# Editing an antibody against an RNA pseudouridine synthase

The starting design is an antibody Fv that sits across a helical patch, and the adjoining loops and strand, of an RNA pseudouridine synthase from an unclassified Pseudonocardia.

Target: MGDVATDSDLAEGEVPTLWDRMHAAGLSAERIAVHAEANAIALDGELVRDLDRPAPPVTRWHFVGR

Starting design: VH: DVHLQESGPGLVKPSQSLSLTCYVTGYSITYDEDDTWIRQFPGNKLEWMGYITRGGVTSYNPSLKNRISITRDTSKNQFFLKLNSVTAEDTASYYCAALFVVEDVLQYYWGQGTTLTVSS VL: QIVLTQSPAIMSASPGEKVTLTCSASSTVKDASVYWYQQKPGSSPKLWIYSTSKLASGVPARFSGSGSGTSYSLTISSLEAEDGASYFCHQDSDPPQTFGGGTKLEIK

A model of the two together, with the target as the first chain:
Amino acid sequence: MGDVATDSDLAEGEVPTLWDRMHAAGLSAERIAVHAEANAIALDGELVRDLDRPAPPVTRWHFVGR
Amino acid sequence: DVHLQESGPGLVKPSQSLSLTCYVTGYSITYDEDDTWIRQFPGNKLEWMGYITRGGVTSYNPSLKNRISITRDTSKNQFFLKLNSVTAEDTASYYCAALFVVEDVLQYYWGQGTTLTVSS
Amino acid sequence: QIVLTQSPAIMSASPGEKVTLTCSASSTVKDASVYWYQQKPGSSPKLWIYSTSKLASGVPARFSGSGSGTSYSLTISSLEAEDGASYFCHQDSDPPQTFGGGTKLEIK
Repeated sequence: MGDVATDSDLAEGEVPTLWDRMHAAGLSAERIAVHAEANAIALDGELVRDLDRPAPPVTRWHFVGR
Repeated sequence: DVHLQESGPGLVKPSQSLSLTCYVTGYSITYDEDDTWIRQFPGNKLEWMGYITRGGVTSYNPSLKNRISITRDTSKNQFFLKLNSVTAEDTASYYCAALFVVEDVLQYYWGQGTTLTVSS
Repeated sequence: QIVLTQSPAIMSASPGEKVTLTCSASSTVKDASVYWYQQKPGSSPKLWIYSTSKLASGVPARFSGSGSGTSYSLTISSLEAEDGASYFCHQDSDPPQTFGGGTKLEIK
């Protein structure tokens, strides 16, 4: 998993992954996996398969209903 | 505000099918990440029955042996439970529940509950 | 499947006391996927704690959750009369999702 750097490391390690944000919101790893297997996770409107992708707090994730 | 209410027959004979509806008001279930059914037996034991995701993927408790079907209809703002071949052991209070995320914080609302008795 | 055990089934305590409710899992619950529900007589369960230690909206700050692996707890730092209820733990790590048998907390 990616490490989170201290405040002094502004260029690296401070950005949560997409997985980190979904899990921190309260979704279990099992629930995240169900949506991932269905290719039903979007970040800023783009379907994403790599959940280790950076997802800065300004971005928006959601599960796709179609 | 968010409100879920189960509705069903109250009494069902053994071997028949149970059909329950969850009526949702206060918001649109198009925002739910999943919609879940849970039951509580006499003696207060809780059993997760299963859920359906926003994308239509279902996950069911194997204890229900393919007797269970969960569906949803976003145009009615409702989701549904069907449980086939009921026995007295299916006597319980049935809850619907909706899980969604608001501002990166989990919300998990349960309905009021409806009691089902399976009896001749 | 993961079996959650809550003992004792009934616990009594007085207002102002610190109360700790326990939940033991038959195998490791992954990624802090333990949840707690408060249920009062005649009402449905309400989400109280999620992800082991995060308080659901509107839950008083006297409540806290902790744990890892197979051992989880809910703590009330100073019991209030309104806290009398049944408390259930729940895991969502390995399907099927399972609940503990609950602990009924009675106020003396």

Every structure and binding outcome here is a computed prediction, not a measurement. HC and LC mark the binder's heavy and light chains, each numbered sequentially; residues without a chain label belong to the target.

HC Asp34 and LC Asp92 form salt bridges with Arg31, while HC Tyr51 and HC Leu99 lie against it. CDR-H2 covers Val34, His35 and the stretch from Phe63 to Gly65. CDR-H3 reaches Arg21, Ala25 and Trp61. This design is the current lead as we begin.

## 1. HC Gly55Leu, HC Asp104Glu and LC Ser93Glu

HC Gly55 grazes Val64 and Gly65, HC Asp104 pairs with Arg21 and hydrogen-bonds to Trp61, and LC Ser93 brushes Glu30. What happens when all three grow?

Result: The mutant is a far poorer predicted binder. It has no reliable modelled placement, so contacts cannot tell us which edit is responsible.

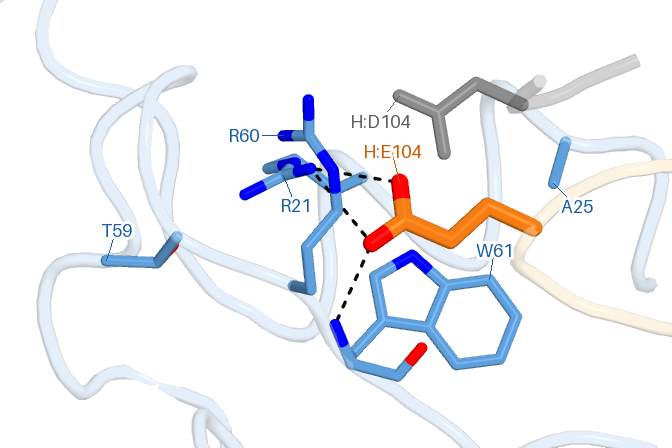
HC Asp104Glu near Arg21 and Trp61, with the old side chain gray, the new one orange and target residues blue. Here and below, any dashes link polar atoms that lie close in one sampled model; only those that persist from model to model count as bonds in the text.

## 2. HC Arg54Gln

In CDR-H2, HC Arg54 lies along Phe63, Val64 and Gly65, hydrogen-bonding to the Phe63 backbone. How does neutral glutamine compare?

Result: Predicted binding is about the same, and the current lead stays. Glutamine covers the same stretch and bonds to the Gly65 backbone instead, suggesting that the charge is dispensable.

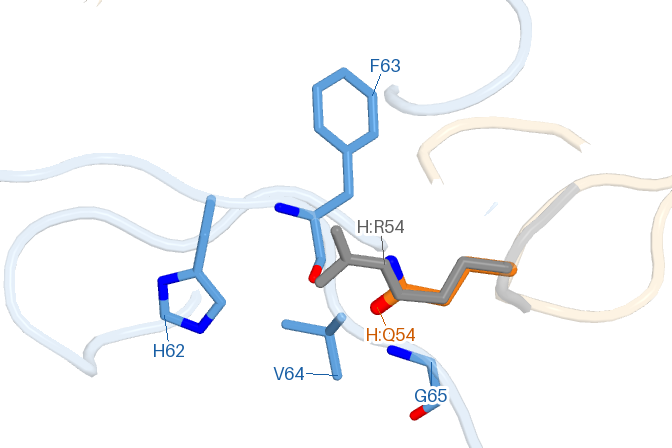
HC Arg54Gln beside Phe63, Val64 and Gly65.

## 3. HC Thr53Ile, HC Val101Leu and HC Leu106Trp

HC Thr53 touches His35, and HC Val101 meets Ala25, Leu27 and Trp61. HC Leu106 rests on Gly26 and bonds backbone to backbone with Ala25. What does more hydrophobic bulk do?

Result: The combination is computed to be strongly unfavorable. No trustworthy pose emerges, leaving the cause unresolved.

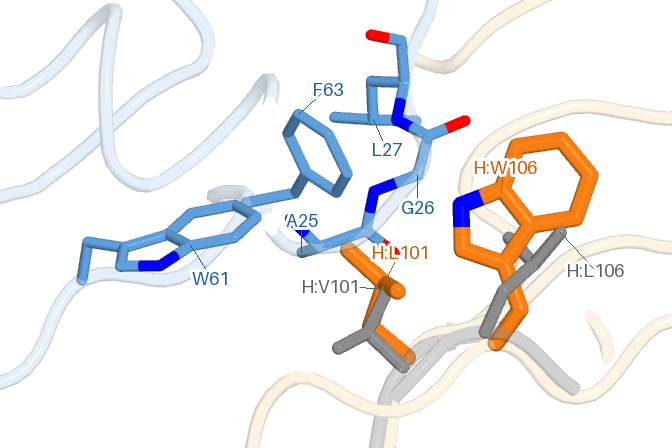
HC Leu106Trp and HC Val101Leu near Ala25, Gly26, Leu27 and Trp61.

## 4. HC Leu106Ser

HC Leu106, in CDR-H3, covers Gly26 and holds Ala25 through its backbone. How does a small polar residue fare here?

Result: The modelled interface deteriorates sharply. Serine keeps the backbone bond and adds a hydrogen bond to Ala25, but the packing against Gly26 disappears, as does LC Tyr35's bond to that residue. Nonpolar cover here seems worth more than the added bond.

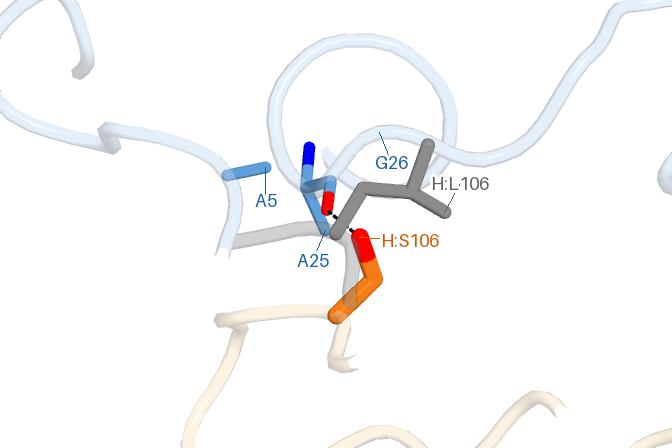
HC Leu106Ser near Ala25 and Gly26, with the old binder overlaid on the new pose.

## 5. HC Val57Trp

HC Val57, in CDR-H2, leans on the helical residue Val34. What follows from a large aromatic ring?

Result: This is a poorer predicted binder. Tryptophan contacts Ala38 instead of Val34, perhaps because it is too large to settle where valine sits.

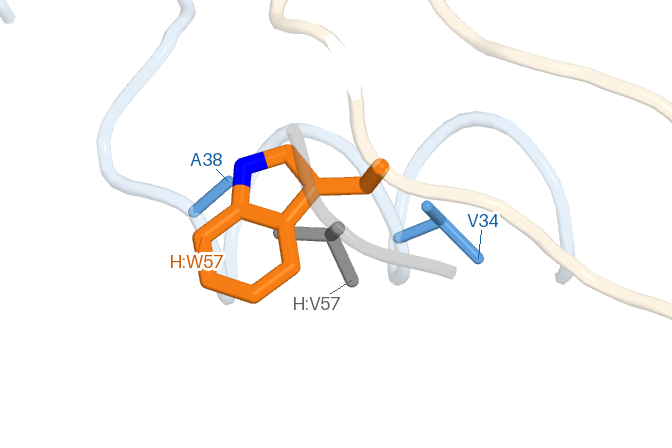
HC Val57Trp with Val34 and Ala38.

## 6. HC Asp32Leu, HC Asp104Glu and LC Pro95Thr

HC Asp32 has no lasting target contact, HC Asp104 engages Arg21 and Trp61, and LC Pro95 rests against Glu30. How do these edits add up?

Result: Together they are computed to be unfavorable. HC Leu32 remains unengaged, HC Glu104 keeps the old bonds and adds packing against Trp61, and LC Thr95 hydrogen-bonds to Glu30. However, LC Asp92 loses its backbone bond to Ser28 and sits near the like-charged Glu30. A disturbed CDR-L3 may explain the loss, though no edit is isolated.

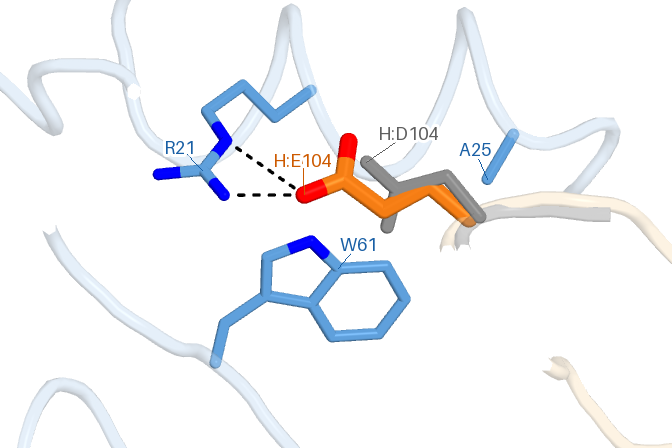
HC Asp104Glu among Arg21, Ala25 and Trp61.

## 7. LC Ser51His

LC Ser51, in CDR-L2, only skims His23 and Gly26. What does histidine's longer reach change?

Result: Predicted binding is essentially unchanged, and the edit is not kept. Histidine hydrogen-bonds to His23 and lies against both residues, while HC Tyr51 loses contact with Arg31. The gain and loss may cancel.

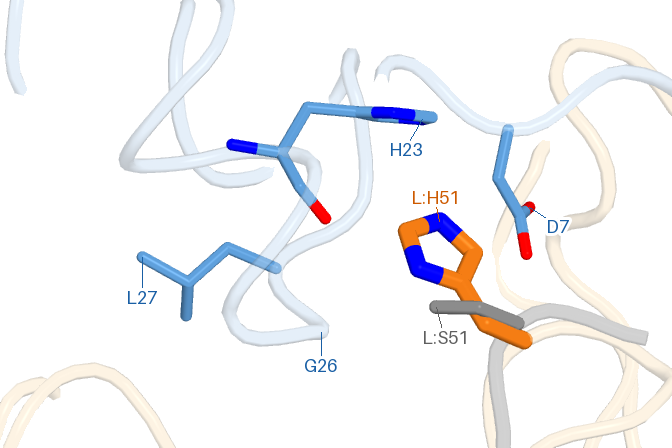
LC Ser51His beside His23 and Gly26.

## 8. HC Gly55Ala and HC Asp104Glu

HC Gly55 lies at the edge of Val64 and Gly65, while HC Asp104 bonds to Arg21 and Trp61. What does one extra carbon on each do?

Result: The modelled interface improves, and this mutant becomes the current lead. Alanine lightly touches Ala40 and Arg66 as well. Glutamate preserves the salt bridge and hydrogen bond while resting against Trp61. That packing could help, as could alanine stiffening CDR-H2, but we cannot separate them.

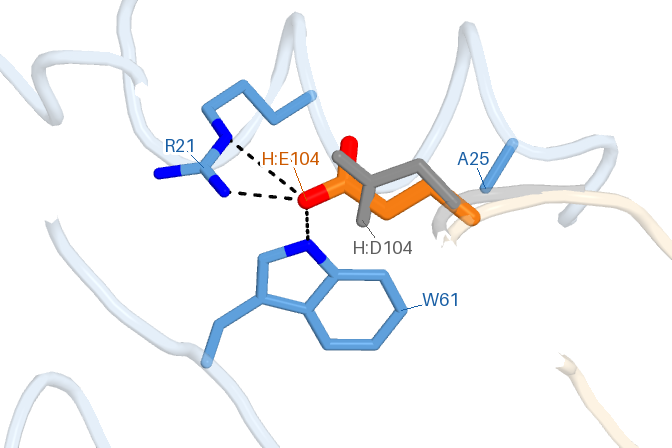
HC Asp104Glu with Arg21, Ala25 and Trp61.

## 9. HC Ala55Lys

HC Ala55 makes glancing contact with Ala40 and the loop from Val64 to Arg66. How does a long, positive side chain fare?

Result: The edit is computed to be unfavorable. Lysine bonds to the backbones of Ala38 and Asn39 and presses against Ala40, Val64 and Gly65, but HC Val57 leaves Val34. The added bulk may unsettle neighboring packing.

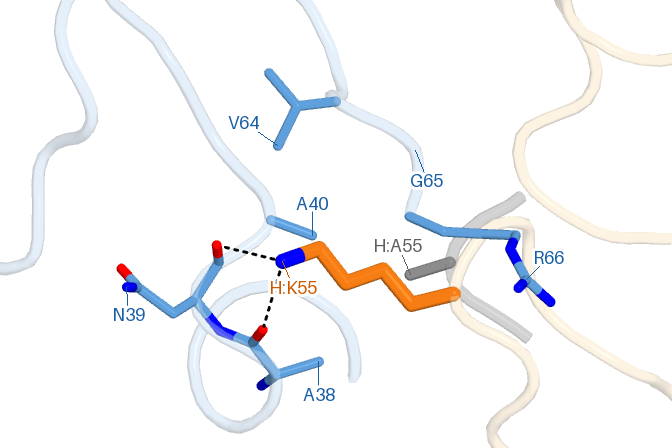
HC Ala55Lys among Ala38, Asn39, Ala40, Val64 and Gly65.

## 10. LC Asp92Asn

In CDR-L3, LC Asp92 hydrogen-bonds to Ser28 and pairs with Arg31. What if its shape stays and its charge goes?

Result: The mutant is a much poorer predicted binder. Asparagine scarcely reaches either partner, the pose shifts, and HC Leu106 loses its backbone bond to Ala25. The carboxylate appears to hold the wider interface in register.

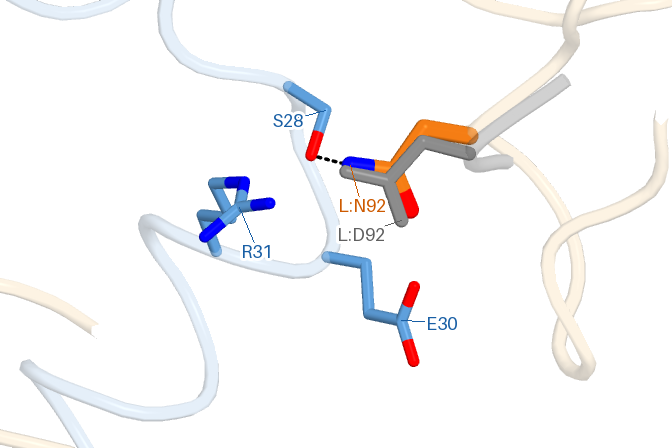
LC Asp92Asn near Ser28, Glu30 and Arg31.

## 11. HC Thr53Ile

HC Thr53, in CDR-H2, sits against His35. What comes of an equally branched but nonpolar side chain?

Result: This is a better predicted binder and becomes the current lead. Isoleucine spans His35 and Val34, although HC Val57 gives up its Val34 contact. A hydrophobic residue seems to suit this helix face. The same edit appears in mutant 3, so a poor combination can conceal a useful member.

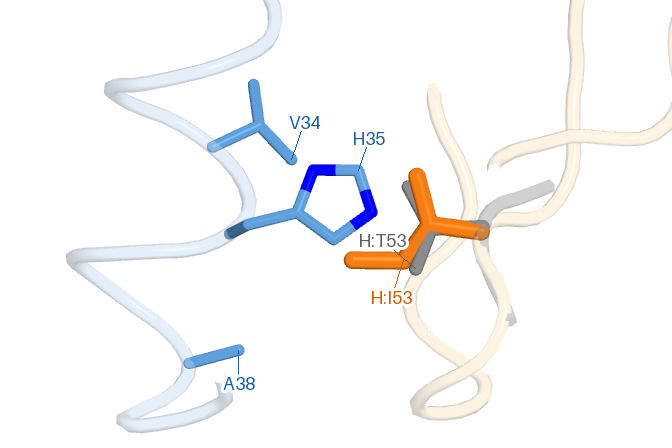
HC Thr53Ile with Val34, His35 and Ala38.

## 12. HC Val101Tyr and LC Pro95Asn

HC Val101 now nestles against Leu27 and Trp61, and LC Pro95 against Glu30. How do a phenol and an amide compare?

Result: The modelled interface deteriorates greatly. Tyrosine keeps the packing and bonds to the Ala25 backbone, while HC Leu106 loses its own bond there. Asparagine hardly meets Glu30. Crowding in CDR-H3, a looser CDR-L3, or both could be responsible.

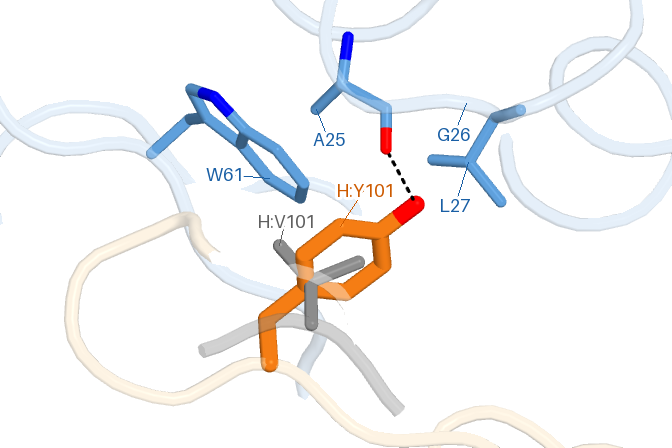
HC Val101Tyr near Ala25, Leu27 and Trp61.

## 13. HC Ala55Tyr, LC Tyr50Asn and LC Asp92Glu

HC Ala55 brushes Ala38, Ala40 and the Val64 loop. The framework residue LC Tyr50 covers Gly26, and LC Asp92 holds Ser28 and Arg31. What does resizing all three do?

Result: The set is computed to be highly unfavorable. HC Tyr55 lies against His35, Ala38 and Ala40, while HC Ile53 loses His35. LC Asn50 only grazes Gly26, and LC Glu92 keeps the salt bridge without the hydrogen bonds to Ser28. Any of these changes may contribute.

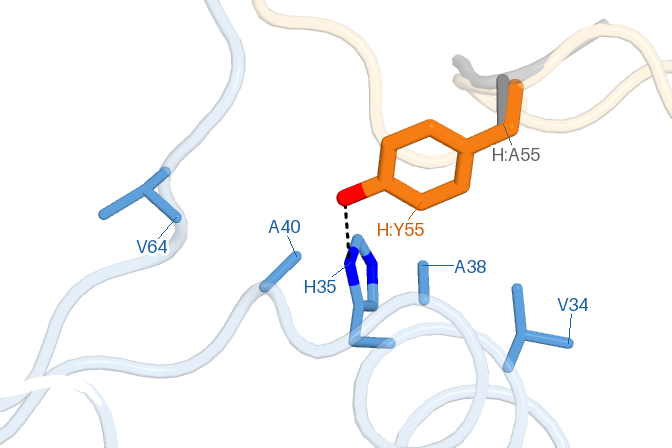
HC Ala55Tyr near His35, Ala38 and Ala40, with the old binder overlaid on the new pose.

## 14. HC Ala55Leu

HC Ala55 sits loosely beside Ala38, Ala40 and the Val64 loop. How does leucine do on its own?

Result: It gives a poorer predicted binder. Leucine meets Ala40 and Gly65 and makes a backbone hydrogen bond with Arg66, but HC Glu104 loses its packing against Trp61. As with lysine, bulk here seems to cost contacts elsewhere.

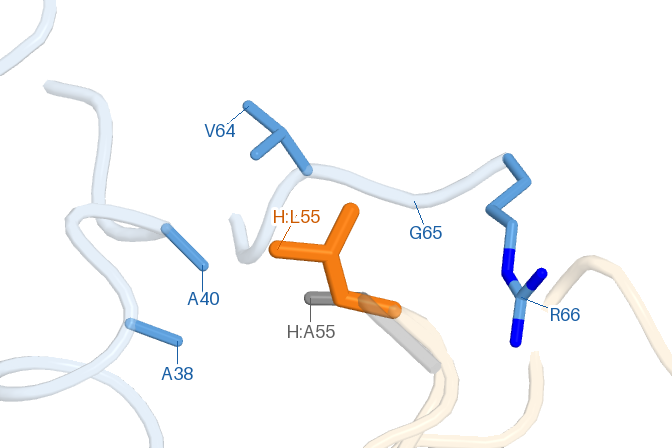
HC Ala55Leu beside Ala40, Gly65 and Arg66.

## 15. HC Ser59Val, LC Ala32Asp and LC Gln97Glu

Neither HC Ser59 nor LC Ala32 touches the target consistently, and LC Gln97, in CDR-L3, just reaches Arg31. What do a valine and two acids bring?

Result: The modelled interface improves, making this the current lead. HC Val59 meets Val34, LC Glu97 forms a salt bridge with Arg31, and LC Asp32 has no stable contact. HC Asp34 gains a hydrogen bond to His35, while some packing against Phe63 is lost. Charge pairing and hydrophobic cover are both plausible reasons, but neither is tested alone.

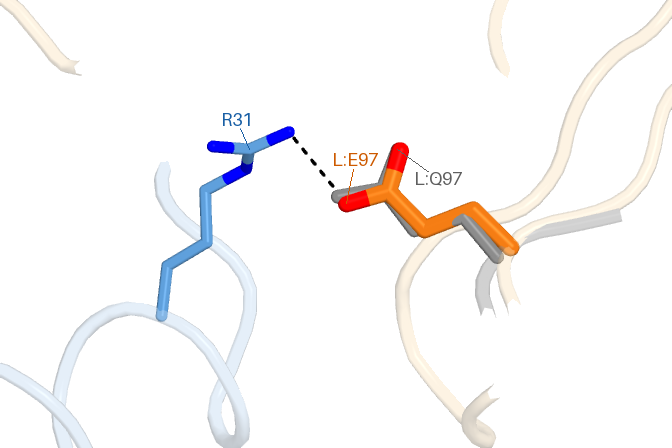
LC Gln97Glu with Arg31.

## What the predictions favor

Mutant 15 is the best design overall, a far better predicted binder than the start, with a confidently modelled interface. It carries HC Thr53Ile, HC Gly55Ala, HC Ser59Val, HC Asp104Glu, LC Ala32Asp and LC Gln97Glu.

Final design: VH: DVHLQESGPGLVKPSQSLSLTCYVTGYSITYDEDDTWIRQFPGNKLEWMGYIIRAGVTVYNPSLKNRISITRDTSKNQFFLKLNSVTAEDTASYYCAALFVVEEVLQYYWGQGTTLTVSS VL: QIVLTQSPAIMSASPGEKVTLTCSASSTVKDDSVYWYQQKPGSSPKLWIYSTSKLASGVPARFSGSGSGTSYSLTISSLEAEDGASYFCHQDSDPPETFGGGTKLEIK

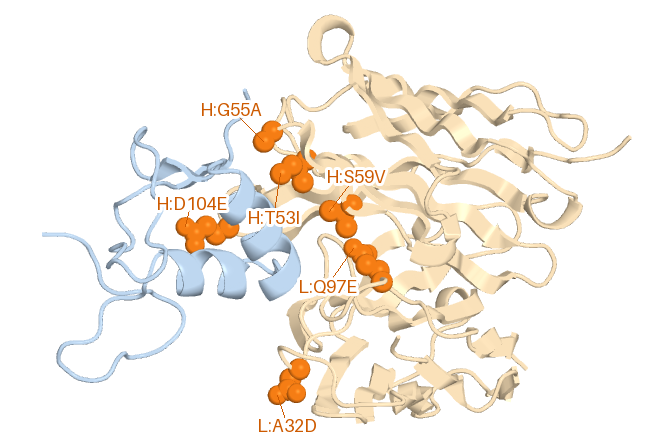
The final complex, with the target pale blue, the binder pale orange and side chains that differ from the start as orange spheres.

The predictions favor acids around Arg31: HC Asp34, LC Asp92 and probably LC Glu97. The evidence is clearest for LC Asp92, which also holds Ser28. An acid at HC 104 pairs with Arg21.

They also favor moderately sized aliphatic residues. HC Ile53 and HC Val59 cover the Val34 helix, HC Val101 meets Leu27 and Trp61, and HC Leu106 covers Gly26 while its backbone bonds to Ala25. HC 54 accepts arginine or glutamine, and LC 51 serine or histidine.

They disfavor neutralizing LC 92, putting serine at HC 106, and adding bulk at HC 57, beyond alanine at HC 55, or possibly at HC 101. On this target, a new contact is expected to help most when it leaves the anchors at Arg31, Ser28 and Ala25 in place.